Editing an antibody Fv against an ArnR1-like winged helix-turn-helix protein

The target is an ArnR1-like winged helix-turn-helix domain-containing protein: MEILIDILKAVAEGKEKPTHIMYRANLSWIRLKKQLNFLLNQELLLEISVDNGTIYKMTPKGKEVLEYFKRLEGELYNKKTKTLPTEVYAHYK

The starting Fv, with its heavy chain (HC) and light chain (LC) each numbered sequentially: VH: QVQLQESGAGLVKPSETLSLTCGVAGGSISSGSWSWIRQPPGKGLEWIGEIFNLASTYYNPSLKSRVTISVDTSKSQFSLKLSSVTAADTAVYYCARADISESDYEYFDYWGQGTLVTVSS VL: DIQMTQSPSILSASVGDRVTITCRASQSIGNGVAWYQQKPGKAPTLVIYDASKLQSGVPSRFSGTESGTEFTLTISSLQPDDFATYYCQQGYGPTFTFGQGTKLEIK

Folding the sequences together gives this model.
Amino acid sequence: MEILIDILKAVAEGKEKPTHIMYRANLSWIRLKKQLNFLLNQELLLEISVDNGTIYKMTPKGKEVLEYFKRLEGELYNKKTKTLPTEVYAHYK
Amino acid sequence: QVQLQESGAGLVKPSETLSLTCGVAGGSISSGSWSWIRQPPGKGLEWIGEIFNLASTYYNPSLKSRVTISVDTSKSQFSLKLSSVTAADTAVYYCARADISESDYEYFDYWGQGTLVTVSS
Amino acid sequence: DIQMTQSPSILSASVGDRVTITCRASQSIGNGVAWYQQKPGKAPTLVIYDASKLQSGVPSRFSGTESGTEFTLTISSLQPDDFATYYCQQGYGPTFTFGQGTKLEIK
Repeated sequence: MEILIDILKAVAEGKEKPTHIMYRANLSWIRLKKQLNFLLNQELLLEISVDNGTIYKMTPKGKEVLEYFKRLEGELYNKKTKTLPTEVYAHYK
Repeated sequence: QVQLQESGAGLVKPSETLSLTCGVAGGSISSGSWSWIRQPPGKGLEWIGEIFNLASTYYNPSLKSRVTISVDTSKSQFSLKLSSVTAADTAVYYCARADISESDYEYFDYWGQGTLVTVSS
Repeated sequence: DIQMTQSPSILSASVGDRVTITCRASQSIGNGVAWYQQKPGKAPTLVIYDASKLQSGVPSRFSGTESGTEFTLTISSLQPDDFATYYCQQGYGPTFTFGQGTKLEIK
């Protein structure tokens, strides 16, 4: 779970190339490939072929998952005013 | 045990496309990492690229725009296409497997026997 | 790309000798090194992985060590079957690179 969120955070920051994601998320190549396979199968990321390799971008579902996780983190620091992203689920049939 | 066998034309004309196929027996092609590696006569080994989990491809930057690796699960095969070849592409071409289930690093534990491809007029 | 600098290029030795081949990585790669043996006209075969682990079926006279970015392959008592070319390989990724090779020849 934490590794998957770290990858999503890296991609949200604009790290699209595998090497950039590896460094930002502090992962080995093998671990990153396994986690990317899971994130693609869950449709949290998109894989895009480019001239000399592959890049990754967030899906709307991926953005929603990351936002839920960030809001949970925010509430763990005590005093809270909750706003859940109810509008996002309308995009998934 | 996993067995790998390269096949394809051994002679390719300059500027044309080199095309090879690797047959996979004794194991599942549907998971793991499958690579092409080449060796010019009398020289060292150069990794060309891989296909991971039937879909994700990663290529050596030095060969980048010329390489395509693909898989055909119905035939238990994966393939290499290398476009716009020159004499510098003359080499023995190996297909290889890396088992990534047990390690943080990628090593080639099964290799095909290799096939020589000569680029000549 | 992670460069693997292998030395020596050619090593002449006699049966019974202890020989050492060295490979240096251009950056930190943990213990992500493999060693391969290749005989003429044959595909490479995996000898050592994770810098020091013997592949199944490899004789115990083969060993590997790491120190920082420097990796060694040692054959403690050279046998006739060991005359071959040896390659190191970094498995760290995302690309994979080999050393230039060491030809181990009979003196």

All structures and binding changes described here are computed predictions, not measurements.

Probably, HC S103W+D104L leaves the binder holding the target far less tightly. In the starting CDR-H3, HC Ser103 grazes target Ile30 and HC Asp104 forms a salt bridge with target Arg31. The edited Fv cannot be placed reliably, so the lost charge and the bulky tryptophan are both possible causes.

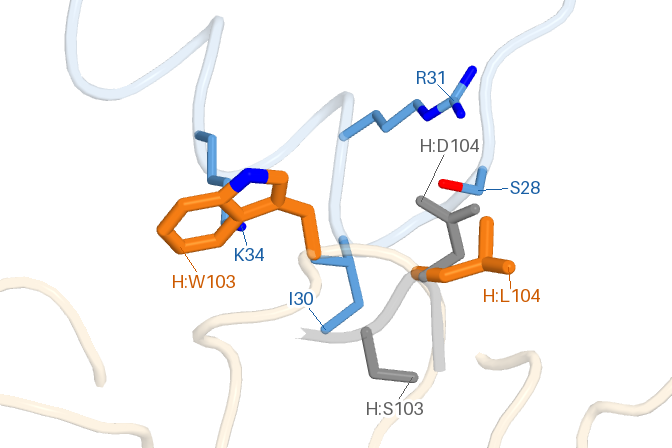
HC S103W+D104L overlaid on the parent pose near target Ile30 and Arg31, with old side chains gray, new ones orange and target residues blue. Dashes in these pictures mark polar contacts in a single prediction; only those that persist from model to model count as bonds in the text.

The binder is altered by HC D104L alone, and its predicted grip is greatly loosened. Again no reliable binding mode emerges, so the tryptophan is not needed for the loss. Leucine is similar in size to aspartate but cannot pair with target Arg31, suggesting that the charge matters.

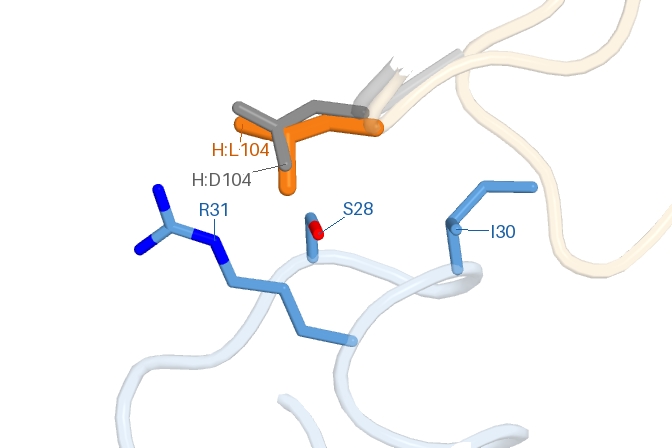
HC D104L overlaid on the parent pose, with target Ser28, Ile30 and Arg31.

Through HC D104Y + LC F96L the binder is modified, and its predicted affinity falls steeply. This design gives up the same salt bridge, along with the CDR-L3 ring that rests against target Trp29. Its placement is uncertain, and any cost of the LC edit cannot be separated out.

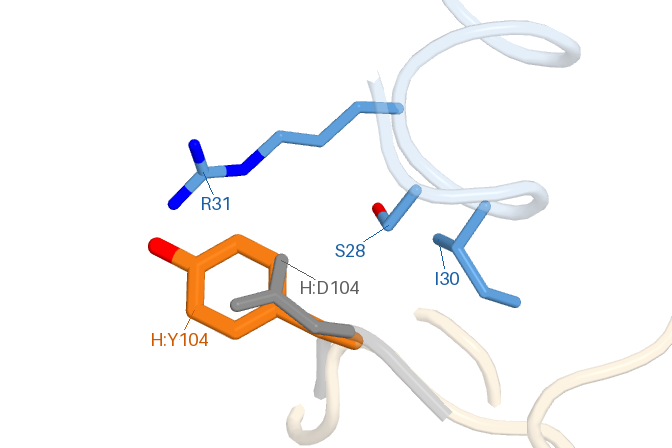
HC D104Y overlaid on the parent pose, with target Ser28, Ile30 and Arg31.

The next edit is HC A55R, and the expected hold is much tighter. In CDR-H2, HC Ala55 only brushes target Glu47. Arginine lies against target Leu40 and hydrogen-bonds to target Asn41, although LC Phe96 loses its contact with target Trp29. A long side chain with a polar tip seems to suit these neighboring hydrophobic and polar helix residues. This design becomes the parent sequence, on which further edits are made.

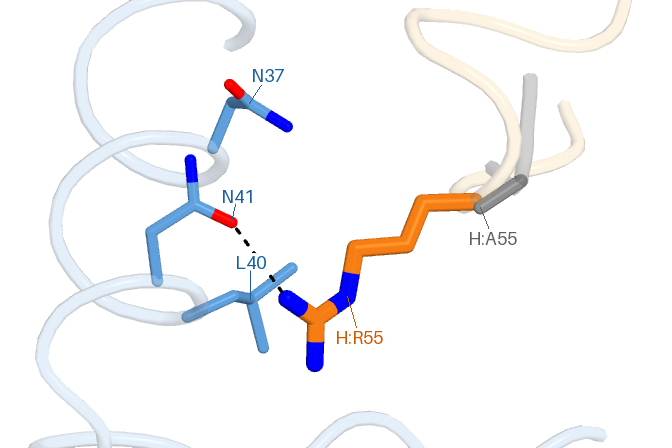
HC A55R beside target Asn37, Leu40 and Asn41.

HC S33D+F52Y probably leaves the Fv binding much less tightly. HC Ser33 in CDR-H1 has no steady partner, whereas aspartate forms a salt bridge with target Lys33. The ring at HC 52 keeps target Lys33 but trades target Lys34 and Asn37 for Trp29. The Fv shifts, and HC Arg55 loses target Leu40 and Asn41, which may outweigh the new bridge.

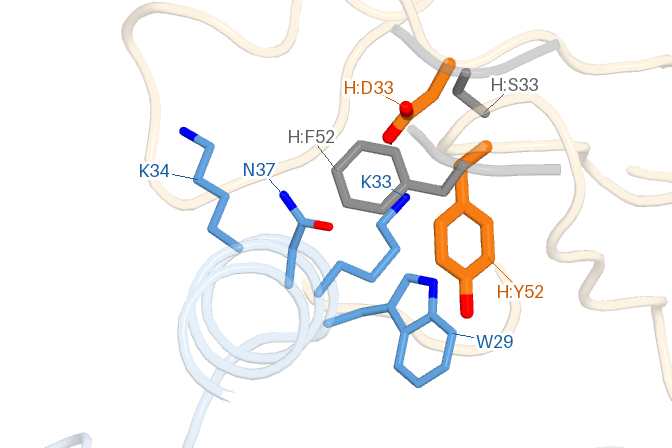
HC S33D+F52Y with target Trp29, Lys33, Lys34 and Asn37.

Altering the binder by HC E50Y + LC P94L greatly loosens its modelled grip. In the parent sequence, HC Glu50 of CDR-H2 pairs with target Lys33, and LC Pro94 of CDR-L3 sits against target Thr19 and Trp29. The design has no dependable predicted arrangement, and either loss could be responsible.

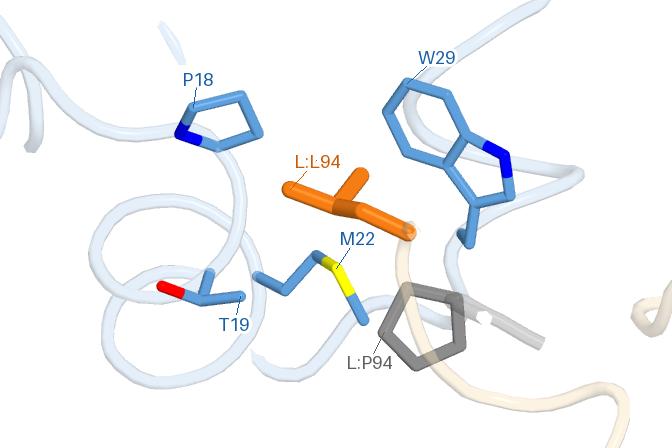
LC P94L with target Pro18, Thr19, Met22 and Trp29.

The binder is modified through HC R55L, and its computed affinity falls sharply. Leucine might seem a match for target Leu40, but it finds no steady contact and cannot hydrogen-bond to target Asn41. Nearby, the bonds from HC Ser56 to target Glu47 and from HC Tyr58 to target Tyr56 disappear. Hydrophobicity apparently cannot replace arginine's reach and polar tip.

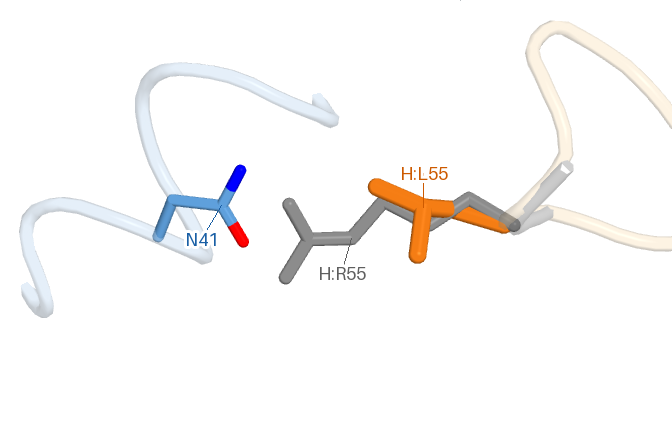
HC R55L near target Asn41, with the parent overlaid on the new pose.

With HC S56R+T57V, the predicted hold is far looser. HC Arg56 turns serine's hydrogen bond with target Glu47 into a salt bridge and also touches target Asn37. However, HC Val57 loses threonine's backbone hydrogen bond with target Thr54, HC Phe52 and Asn53 leave target Asn37, and HC Arg55 leaves target Leu40. A new charge pair seems not to repay this disturbance of CDR-H2.

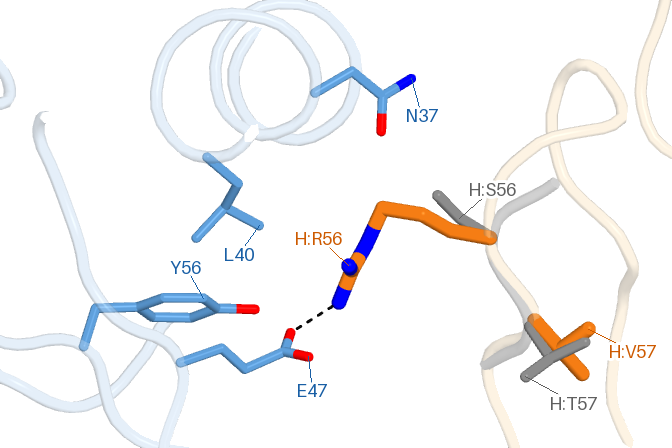
HC S56R+T57V near target Asn37, Leu40 and Glu47, with the parent overlaid on the new pose.

Probably, HC S56G+E106Q leaves the binder attached far less tightly. Glycine removes the hydroxyl that bonds to target Glu47, while glutamine in CDR-H3 reduces a salt bridge with target Lys33 to a hydrogen bond. New packing between HC Gln106 and target Ile30 apparently does not compensate, though the share of each edit is unknown.

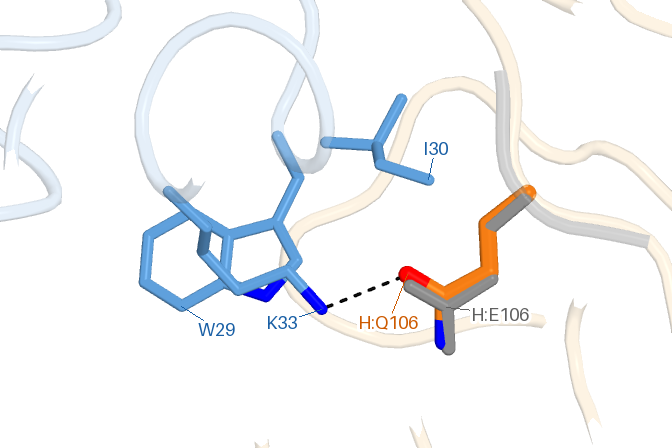
HC E106Q near target Trp29, Ile30 and Lys33, with the parent overlaid on the new pose.

The binder is altered by HC E50R+S101V, and its expected grip is greatly loosened. No trustworthy complex emerges. HC Ser101 only skims target Lys34 in the parent sequence, whereas HC Glu50 pairs with target Lys33. Placing a positive charge beside that lysine is a plausible cause, but it is not tested alone.

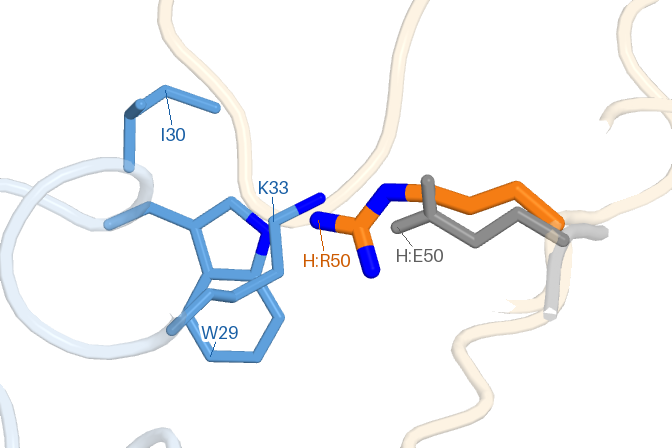
HC E50R overlaid on the parent pose, with target Trp29, Ile30 and Lys33.

Through HC E102R + LC T95P the binder is modified, and its predicted affinity rises. HC Glu102 hardly reaches target Lys34, LC Thr95 has no steady contact, and neither replacement has one, so direct contacts do not explain the gain. The edits may reshape CDR-H3 and CDR-L3. Elsewhere, HC Ser33 gains a hydrogen bond to target Lys33 and HC Glu50 to target Trp29, while HC Phe52 and Asn53 leave target Asn37. Both edits join HC A55R in the parent sequence.

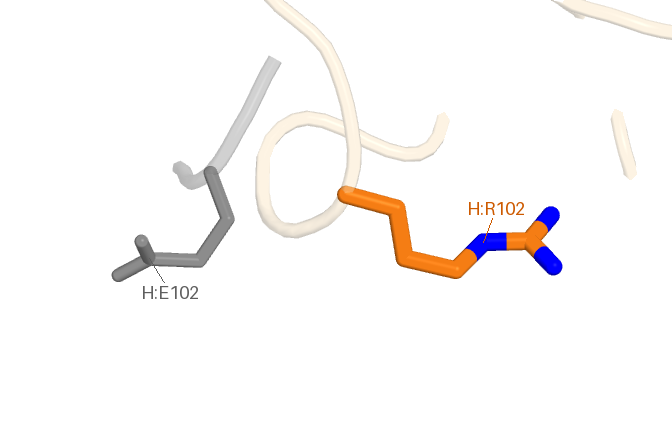
HC E102R with the parent overlaid on the new pose and no target residue close enough to draw.

The edit is now HC F52Y alone, and the expected hold is about the same. Tyrosine lies against target Lys33 and Lys34 just as phenylalanine does, and its hydroxyl finds no target partner. HC Asn53 gains a hydrogen bond to target Asn37 without evident benefit. The parent sequence is unchanged.

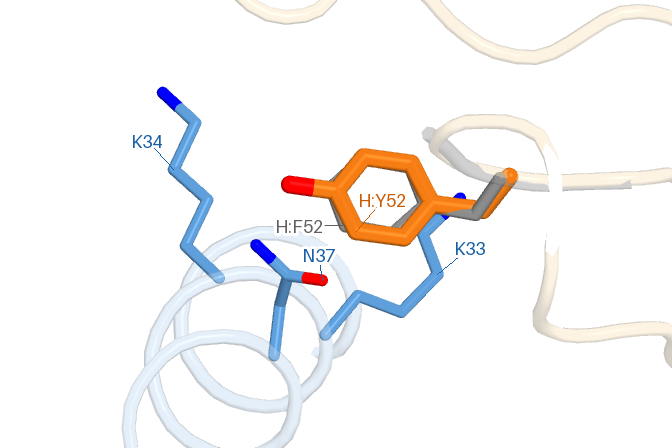
HC F52Y with target Lys33, Lys34 and Asn37.

Made on the current parent sequence, HC S33D+F52Y probably leaves the Fv binding more tightly. HC Asp33 converts serine's hydrogen bond with target Lys33 into a salt bridge. HC Tyr52 now rests against target Trp29 and Lys33 and takes over the hydrogen bond to target Tyr56 from HC Tyr58. HC Asn53 bonds to the backbone of target Lys33, and HC Arg55 adds contact with target Glu47.

Since tyrosine alone changes little, the gain appears to need the aspartate, alone or in partnership. The same pair fares badly before HC E102R + LC T95P is present, so an edit's value depends on its background. Both edits enter the parent sequence.

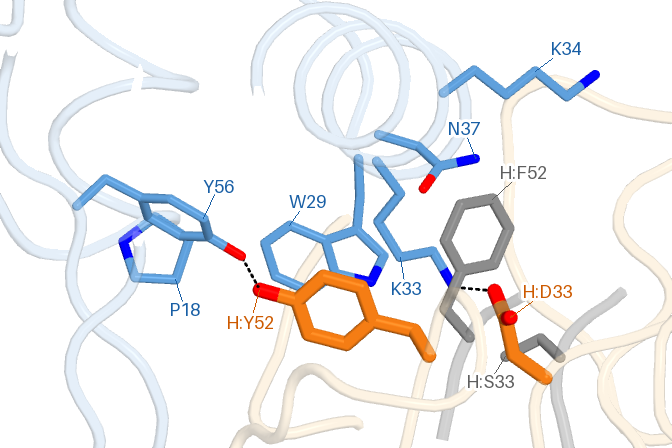
HC S33D+F52Y with target Trp29, Lys33, Asn37 and Tyr56.

Altering the binder by HC Y59R+D99R greatly loosens its computed grip. In the parent sequence, HC Tyr59 covers target loop residues Asn52 and Gly53 and bonds backbone to backbone with the former, while HC Asp99 grazes target Ile30. The design cannot be positioned with confidence. Lost aromatic packing or added positive charge near a basic helix could be the reason.

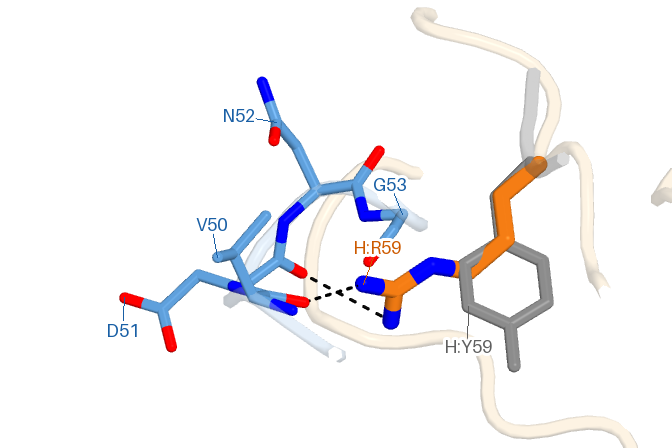
HC Y59R with target Val50, Asp51, Asn52 and Gly53.

The binder is modified through HC E50Y + LC Q27L, and its predicted affinity falls steeply. HC Tyr50 keeps a hydrogen bond to target Trp29 but loses the salt bridge with target Lys33, and the CDR-L1 edit removes a faint contact with target Tyr23. The Fv shifts, breaking the hydrogen bonds of HC Tyr52 and Asn53. Lost charge and added bulk at HC 50 offer a likely, though unisolated, explanation.

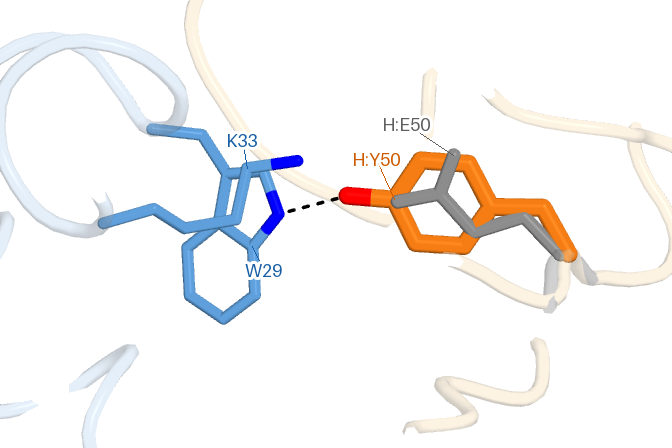
HC E50Y near target Trp29 and Lys33, with the parent overlaid on the new pose.

With HC S56T, the modelled hold is far looser. HC Ser56 hydrogen-bonds to target Glu47 and Tyr56 and touches target Thr54, while threonine retains only the glutamate as a partner. HC Tyr52 also loses its bond to target Tyr56. The extra methyl group seems to crowd a close fit against the target's strands.

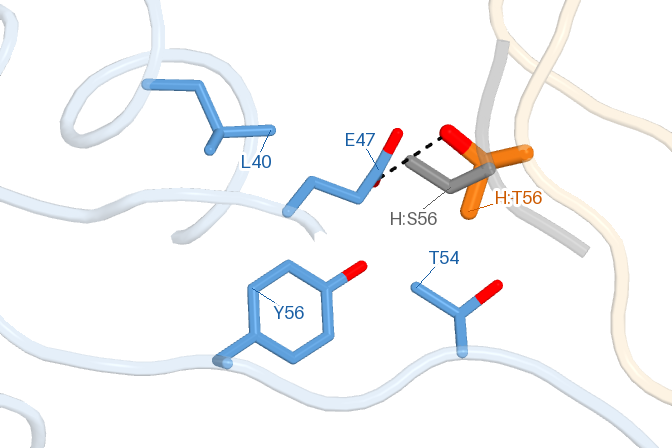
HC S56T with target Leu40, Glu47, Thr54 and Tyr56.

Probably, HC T57I + LC Q27M leaves the binder holding less tightly. Isoleucine preserves the backbone bonds with target Thr54 but lacks the hydroxyl for threonine's side-chain bond, and HC Tyr59 loses its backbone pairing with target Asn52. LC Met27 brushes target Tyr23 as glutamine does, so the contacts point toward the HC edit without proving it responsible.

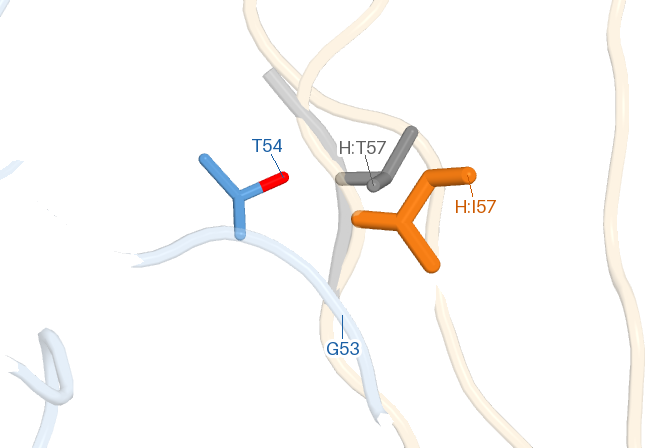
HC T57I with target Gly53 and Thr54.

The binder is altered by HC E50Q, and its predicted grip is loosened. Glutamine has nearly the shape of glutamate and hydrogen-bonds to both target Trp29 and Lys33, but forms no salt bridge. HC Ile100 also leaves target Ile30, and HC Glu106 loses its bond to target Trp29. This suggests that the negative charge itself contributes.

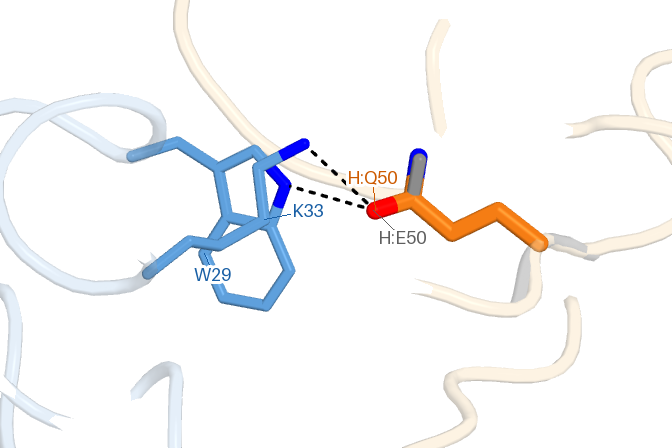
HC E50Q with target Trp29 and Lys33.

The best design carries HC S33D+F52Y+A55R+E102R and LC T95P. Its interface is confidently modelled, and it is predicted to bind far more tightly than the starting Fv: VH: QVQLQESGAGLVKPSETLSLTCGVAGGSISSGDWSWIRQPPGKGLEWIGEIYNLRSTYYNPSLKSRVTISVDTSKSQFSLKLSSVTAADTAVYYCARADISRSDYEYFDYWGQGTLVTVSS VL: DIQMTQSPSILSASVGDRVTITCRASQSIGNGVAWYQQKPGKAPTLVIYDASKLQSGVPSRFSGTESGTEFTLTISSLQPDDFATYYCQQGYGPPFTFGQGTKLEIK

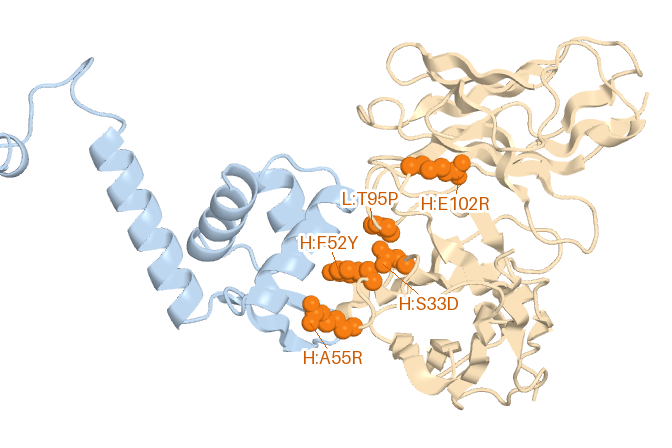
The whole final complex, with the target pale blue, the binder pale orange and side chains that differ from the start as orange spheres.

The predictions favor acidic side chains facing the target's basic helix: HC Asp33, Glu50 and Glu106 around target Lys33, and HC Asp104 at target Arg31. Rings surround target Trp29, supplied by HC Tyr52 and Tyr58 and LC Pro94 and Phe96. The HC Asp33 and Tyr52 pair is favored only with HC Arg102 and LC Pro95 already in place.

Along CDR-H2, the predictions favor a long, polar-tipped arginine at HC 55 to reach target Leu40 and a small serine at HC 56 for target Glu47 and Tyr56. They also support keeping HC Thr57 and Tyr59 against target Thr54 and the adjoining loop. They argue against neutralizing or reversing the salt-bridging acids, placing leucine at HC 55, enlarging HC Ser56, or adding a salt bridge at the expense of the surrounding contacts.